# Nanobody side chains at the surface of MraZ

The target was the transcriptional regulator MraZ from Sutterellaceae: MFQGTTLITLDDKGRLALPKRARDEAAADGVIVAARHPDGCLVLYPPSAWAPKRDALLKLPFSARGFVRLVLGSAEELKVDRAGRVLIPAGLRELAGLEREAALVGWGDHFELWDRARLTAAEAQAVAQTVEDLDFTF

The starting nanobody, numbered sequentially like the target, was: QWQLVESGGGLVQAGGSLRLSCTASGFTLSIFDVGWYRQTAGNEREWVAFIFSSGITIYADSVKGRFTISRDNAKNTVYLQMNSLKPEDTAVYYCAASRFFGQVYSWGQGTPVTVSS

Folding the sequences together gives this model.
């Protein structure tokens, strides 16, 4: 399915080129779904993978309503053009900190779309948290 | 291959506390989200708590305020601190590695918790 990290760039209008597997999945409907992730990226789903995800999110208990609103409230169907590109709306780009340099991270049935600086920072924070938990300081 | 192993279950009196651990081997847990689930006999697994790789947490209504999920990436481990336990919390507890409530990549074997009245 989708795996690994692909470095990509957004063009002047905020378009990115989908990897071949994502283009093939989206070709049947000509769309891909984008939504916010609480970690500060966007998630990108083919429609066939999004439908069960949406349904599962709606079944979460009321205590998760802030999380559900963040995800479902931001969800948009994005058209895929003939060149296999998708325009990320300005609102979603602002929320995810997307400018030009980005990365797609594969998670089997979807991608995460990260600003490269944010992805680097998130990885550095995870490493720093691990080091700070060590109990051998002097 | 990819394994999750739960531990820390047992028998405890109502009002007591337990800490469950979920340790990964064969893969790096820090890039995954981790959920705790529980199951009573004859019922479906019930989601209990979820921690994103970023450390953001969400809880089922039945445990919010009593349970705390946390992660220690250096030990490749996620914890569930269970306080103010009730007999209704009696179940087999499972951890699961996933991403964004997606496909579970690995389930633990389960650790039984019994809360006596």
């Amino acid at each position: 399915m989708f795996q690994g990290t692909t470095l990509i760039t957004l063009d002047d209008k905020g378009r990115l080129a989908l990897p071949k597997r994502a283009r093939d999945e989206a070709a049947a409907d000509g769309v891909i779904v984008a939504a916010r992730h609480p970690d500060g990226c966007l998630v990108l789903y083919p429609p066939s993978a999004w439908a069960p995800k949406r349904d599962a999110l709606l079944k979460l208990p009321f205590s998760a309503r802030g999380f559900v609103r963040l995800v479902l409230g931001s969800a948009e169907e994005l058209k895929v053009d003939r060149a296999g590109r998708v325009l990320i709306p300005a609102g979603l780009r602002e929320l995810a900190g997307l400018e030009r340099e980005a990365a797609l991270v594969g998670w089997g049935d979807h991608f995460e779309l990260w600003d490269r600086a944010r992805l680097t920072a998130a990885e550095a924070q995870a490493v720093a948290q691990t080091v700070e938990d060590l109990d051998f300081t002097f | 291959q990819w394994q999750l192993v739960e531990s820390g279950g047992g028998l405890v009196q109502a009002g007591g506390s337990l800490r469950l651990s979920c340790t990964a081997s064969g893969f790096t847990l820090s890039i995954f989200d981790v959920g705790w689930y529980r199951q009573t006999a004859g019922n479906e697994r019930e989601w209990v708590a979820f921690i994103f790789s970023s450390g953001i947490t969400i809880y089922a209504d039945s445990v919010k305020g009593r349970f705390t999920i946390s992660r220690d990436n250096a030990k490749n481990t996620v914890y569930l601190q269970m306080n103010s336990l009730k007999p209704e919390d009696t179940a087999v507890y499972y951890c699961a590695a996933s991403r964004f409530f997606g496909q579970v990549y690995s389930w633990g074997q389960g650790t039984p918790v019994t809360v006596s009245s």

All structures and binding effects described here were predicted by computation, not measured in a laboratory.

## CDR3 and its CDR2 neighbours

The first variant was I56F/F100V. In CDR2, I56 rested on target P38. In CDR3, F100 sat among target H37, V43, Y45, K53, F67 and V71, and its backbone hydrogen-bonded to K53. The pair was expected to weaken binding greatly, and no reliable bound structure emerged. Valine probably filled too little of this largely hydrophobic pocket, although I56F may have contributed.

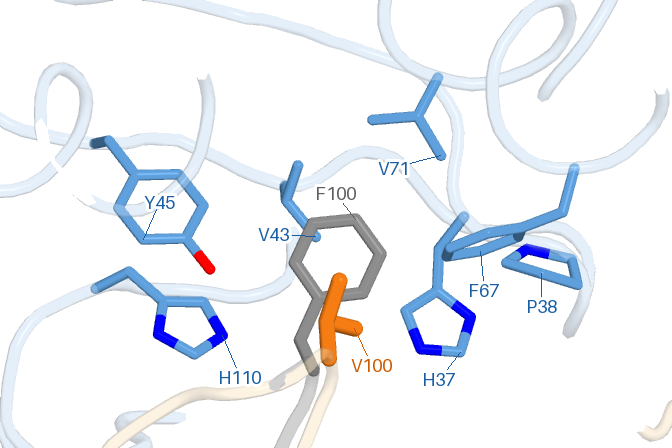
F100V is shown among target H37, Y45 and F67, with the old side chain gray, the new one orange and target residues blue. Each close-up shows one of several predicted models, with close polar atoms joined by dashes; the text counts only contacts that most of the models share.

R99Q/G102Q changed R99, which formed salt bridges with target D39 and E112 and lay against W107, and G102, which grazed target K53. Per the model, it probably impaired recognition severely. The binder could not be placed with confidence. Neutral glutamine cannot form salt bridges, a plausible cause, though added bulk at 102 could also have mattered.

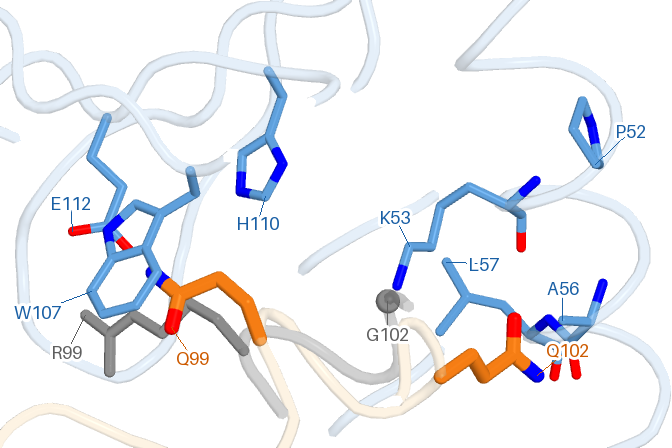
R99Q/G102Q is overlaid on the reference pose near target K53, W107 and E112.

R99L/F100Y replaced both the arginine bridging target D39 and E112 and the phenylalanine in the pocket. The modelled interaction lost much strength against the reference, still the starting design, and its geometry was uncertain. Leucine removed a charge while tyrosine brought a hydroxyl to a greasy site, and either might have been costly.

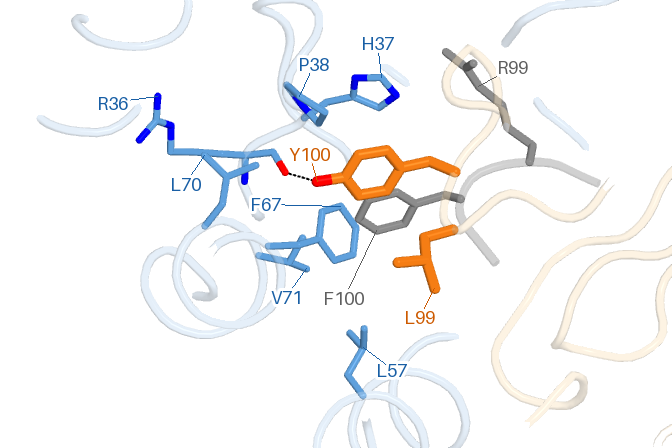
R99L/F100Y is shown with target H37, P38, F67 and V71.

S53G/F101W altered S53, which hydrogen-bonded to target D39, and F101, which touched target L60 and F67 and bonded to K53 through its backbone. With both present, the binder's hold was predicted to tighten, and this variant became the reference. W101 kept those contacts and reached target L57, while F100 gained target P38. G53 hardly met D39. The larger ring probably covered the hydrophobic patch better, but neither change was tested alone.

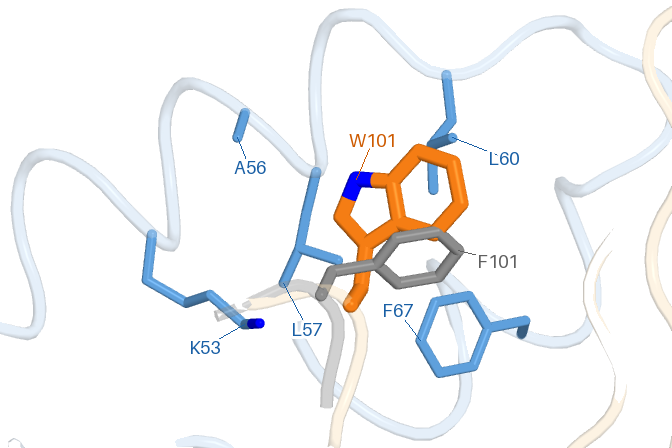
F101W is shown beside target K53, L57, L60 and F67.

G53V/R99G changed the new glycine at the edge of target D39 and the arginine paired with D39 and E112. It was expected to weaken binding sharply. No dependable pose was found. Losing the arginine side chain seemed the likeliest cause, though valine might also have crowded CDR2.

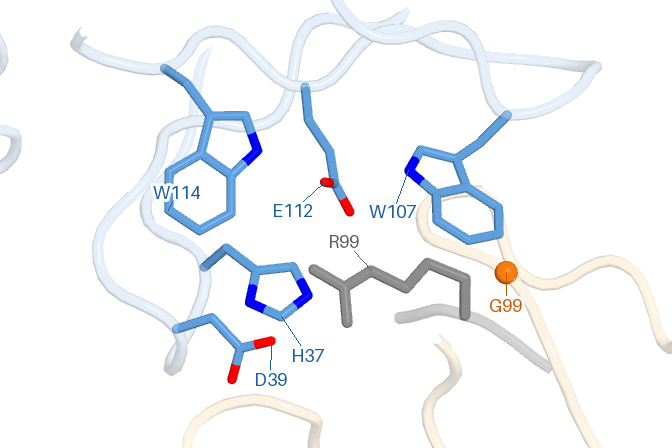
R99G is overlaid on the reference pose near target D39, W107 and E112.

F100E alone replaced the ring enclosed by target H37, V43, F67 and their neighbours. In the model it probably impaired recognition severely, leaving no convincing complex. Burying a carboxylate means stripping away its water, a cost this pocket presumably could not repay.

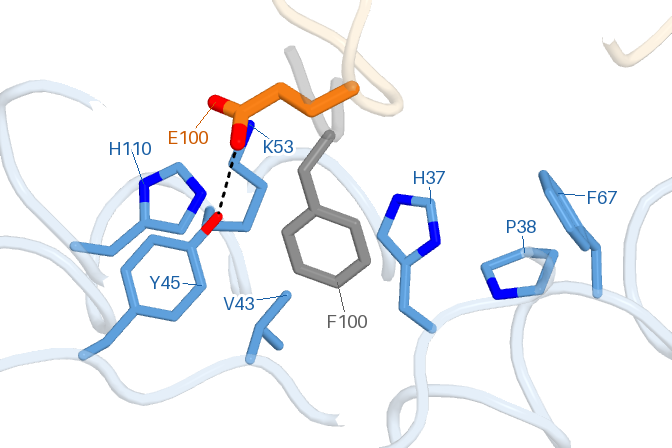
F100E is shown among target H37, V43, Y45 and F67.

R99K/Y105D changed the partner of target D39 and E112 along with Y105, which lay against target W107 and hydrogen-bonded to its backbone. The computed interaction was far weaker than the reference's, with no trustworthy pose. Lysine kept the charge but lacked arginine's broad, flat tip, and aspartate put an acid in place of a ring. Either could have explained the loss.

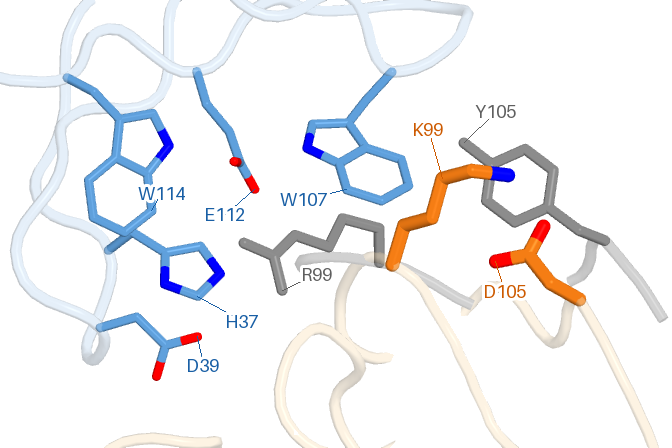
R99K/Y105D is shown with target D39, W107 and E112.

## CDR1 and the surface around target D39

S30G removed a CDR1 side chain that only brushed target A126. With glycine there, the predicted hold tightened, and the change joined S53G/F101W in the reference. G30 itself still scarcely touched the target, but framework N73 now hydrogen-bonded to the backbone of target Q125 and rested on A126. Glycine's small size or flexibility may have let this region settle closer.

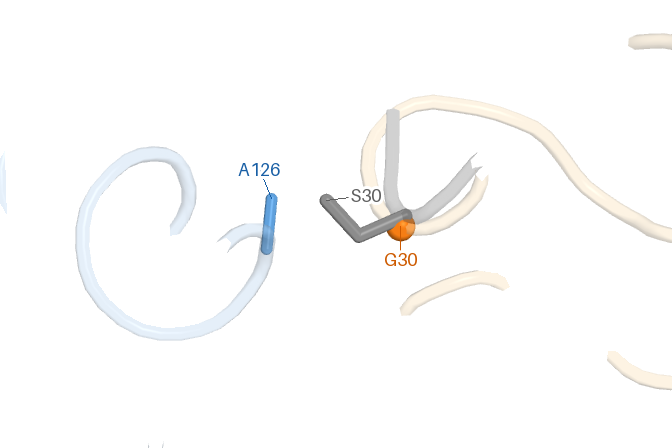
S30G is shown next to target A126.

F52I/S54R changed two CDR2 residues: F52 lay on target P38 and F67, and S54 hydrogen-bonded to target D39 through both backbone and side chain. The pair was expected to weaken binding. I52 kept only F67, and R54 left D39 to bond with target Q125. Binder I31 gained target W107, but F100 lost target P38 and binder D61 lost a hydrogen bond to target S63. The new contacts apparently did not repay the old.

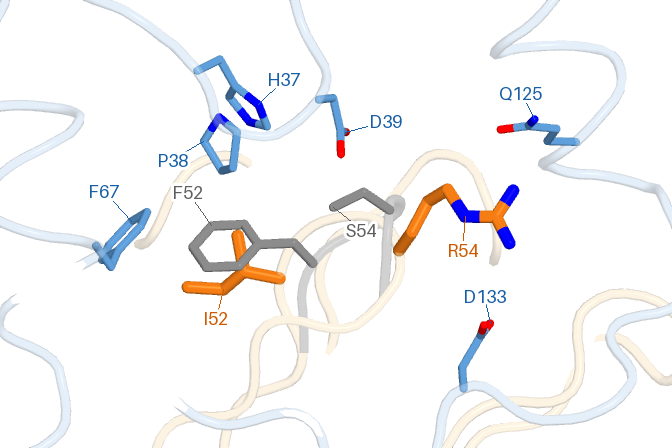
F52I/S54R is shown with target P38, D39, F67 and Q125.

R99L changed only the arginine that engaged target D39, E112 and W107. Per the model, it probably damaged recognition badly. The binder adopted a different pose, with L99 against target F67 and its backbone bonded to K53. This single change suggested that the arginine's salt bridges helped set the orientation of the whole binder.

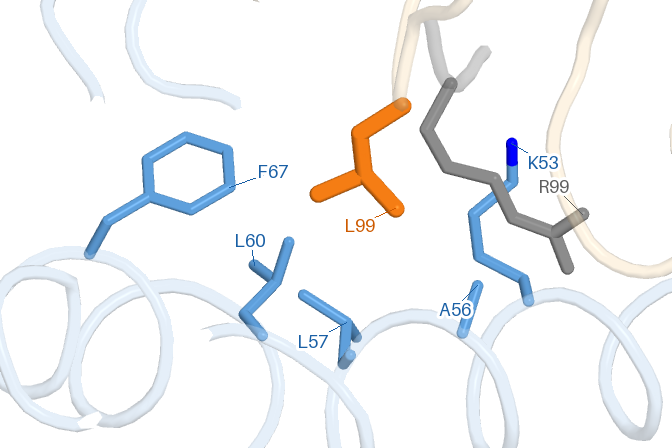
R99L is shown with the two binders superimposed near target K53, L60 and F67.

F32V exchanged a CDR1 ring that leaned on target W107. The modelled interaction lost strength against the reference. V32 still touched W107, and R99 gained packing against target E112, so the contacts alone did not explain the result. A small branched side chain may simply have covered the tryptophan less well.

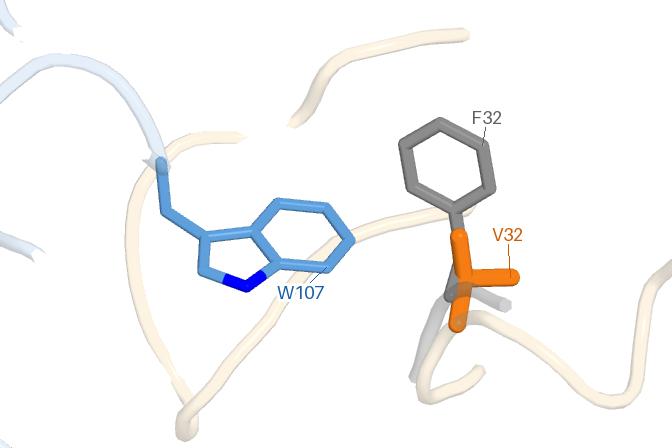
F32V is shown beside target W107.

## CDR2 and the patch around target P38 and F67

F52M replaced the ring lying on target P38 and F67. With methionine present, the hold was predicted to loosen. M52 kept both partners, yet F100 lost target P38 and W101 lost target L57. Because the variant carrying F52I also lost that F100 contact, a rigid ring at 52 may have helped seat CDR3.

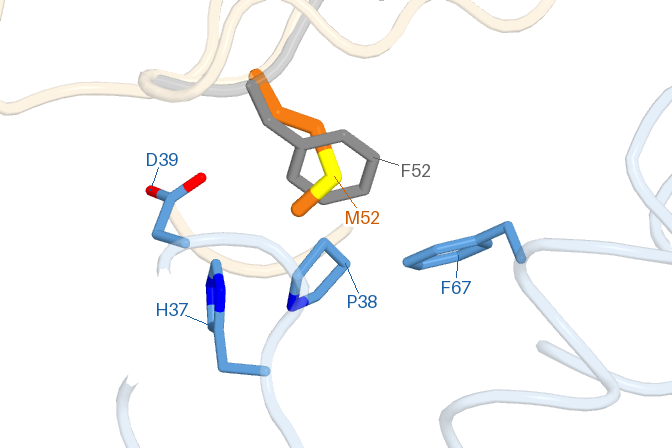
F52M is shown with target H37, P38 and F67.

G30D/I56F changed the glycine that skimmed target A126 and the isoleucine on target P38. It was expected to weaken binding. D30 now pressed on A126 and F56 added target F67, while F52 gained target H37. However, binder N73 lost both contacts that had arrived with S30G. A side chain at 30 probably undid that closer fit, although I56F could have shared the blame.

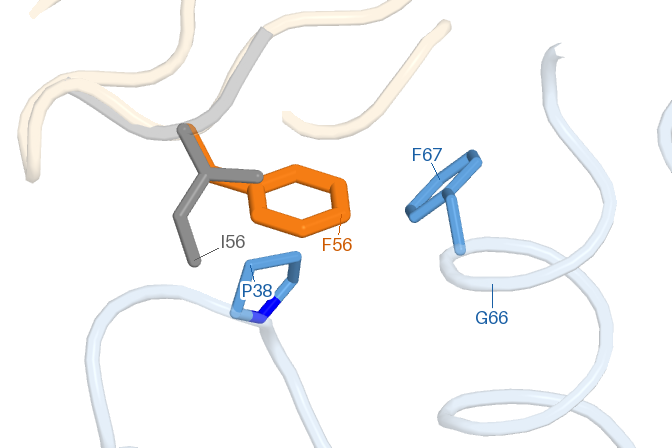
I56F is shown near target P38, G66 and F67.

F32Y/I58M altered F32, on target W107, and I58, on target A64 and F67. Per the model, it probably enhanced recognition, and both changes entered the reference. Y32 stayed on W107, while M58 kept F67 and traded A64 for target F138. Binder F52 also gained F138, and I56 gained both F138 and target F136, though binder K64 lost target S63. Flexible methionine may have helped accommodate the target's aromatic C-terminal tail, but its effect was not separated from that of F32Y.

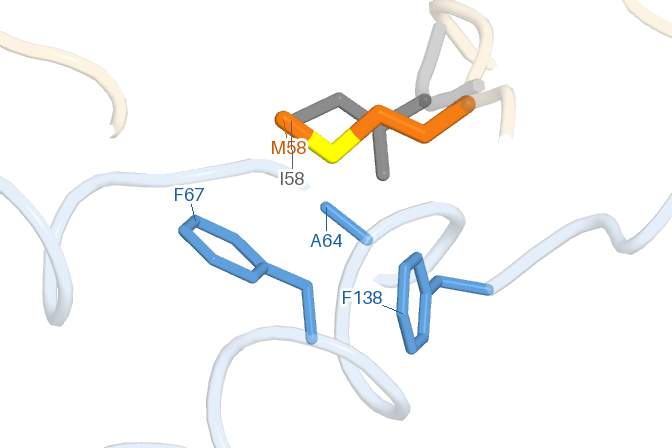
I58M is shown with target A64, F67 and F138.

## Where CDR2 and CDR3 meet

R99F/W101L replaced the arginine between target D39 and E112 and the tryptophan across target L57, L60 and F67. The computed interaction fell far below that of the reference, and no clear binding geometry remained. Phenylalanine could not pair with the acids, and leucine probably covered less of the hydrophobic patch.

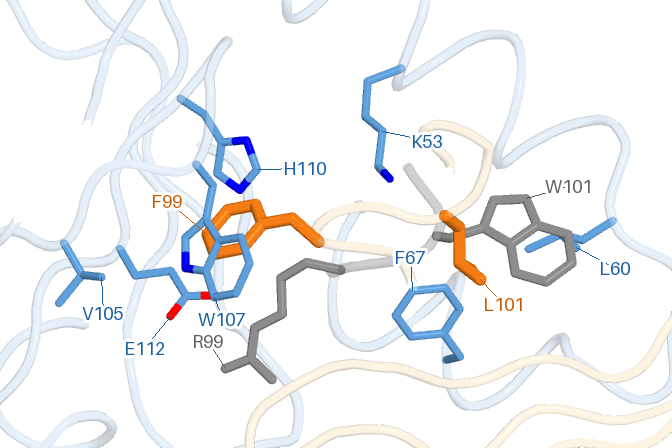
R99F/W101L is overlaid on the reference pose near target L60, F67, W107 and E112.

F52Y/R99E changed the ring touching target P38, F67 and F138, and the arginine paired with target D39 and E112. With both changes, the predicted hold loosened greatly, and the binder's placement was unresolved. Glutamate was probably repelled by the two acids, so little could be concluded about tyrosine at 52.

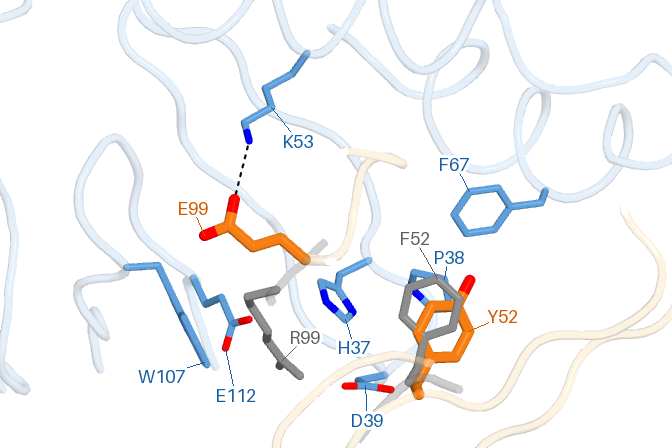
F52Y/R99E is shown with target P38, D39, F67 and E112.

S54L/R99K changed two partners of target D39, the hydrogen-bonding serine and the salt-bridging arginine. It was expected to weaken binding greatly. L54 kept the backbone bond and packing with D39 and reached target A122 and Q125, but had no hydroxyl to offer. K99 retained target E112 and W107 without bridging to D39. Binder F52 and T57 also lost contacts with the target's tail. Positive charge alone seemed insufficient when D39 lost both side-chain bonds.

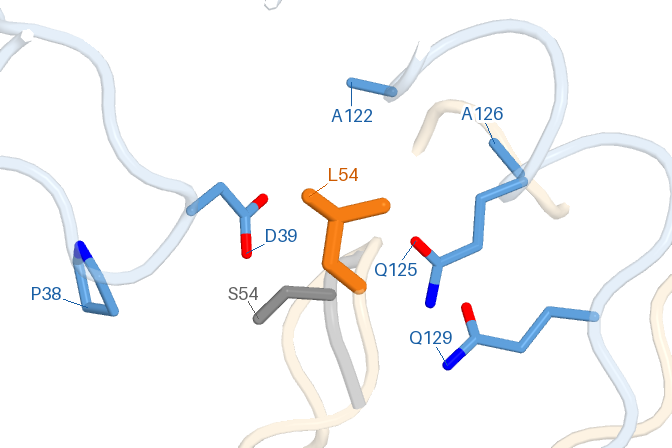
S54L is shown with target D39, A122 and Q125.

F52I/G102D replaced the ring on target P38, F67 and F138 and the glycine just reaching target K53. In the model it probably impaired recognition severely, and no credible pose resulted. Isoleucine may have thinned the packing, while aspartate, despite the nearby lysine, may have strained CDR3.

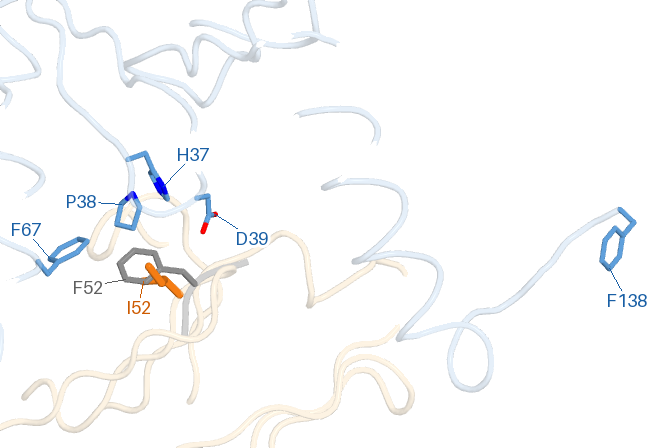
F52I is shown beside target P38, F67 and F138.

## What MraZ wanted from a binder

The best design carried S30G/F32Y/S53G/I58M/F101W and was predicted to bind far better than the start, with a confidently modelled interface: QWQLVESGGGLVQAGGSLRLSCTASGFTLGIYDVGWYRQTAGNEREWVAFIFGSGITMYADSVKGRFTISRDNAKNTVYLQMNSLKPEDTAVYYCAASRFWGQVYSWGQGTPVTVSS

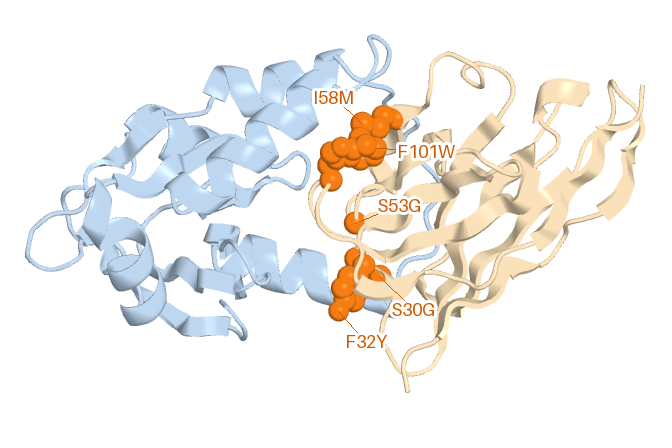
The final complex is shown with the target pale blue, the binder pale orange and the side chains that differ from the start as orange spheres.

The predictions favored a CDR3 with arginine at 99 to bridge target D39 and E112, phenylalanine at 100 to fill the hydrophobic pocket, and a large aromatic at 101 over target L57, L60 and F67. Rings at binder positions 32 and 105 lay against target W107.

In CDR2, they favored phenylalanine at 52, a small hydrogen-bonding residue at 54 for target D39, and nonpolar side chains at 56 and 58 facing target P38, F67 and the tail. In CDR1, glycine at 30 appeared to help by letting the framework reach the target.

The predictions argued against an acid at 100 and against giving up the rings at 32 or 52. Most consistently, they argued against replacing R99: every variant that did so fared far worse, even with lysine, although only leucine was tested alone.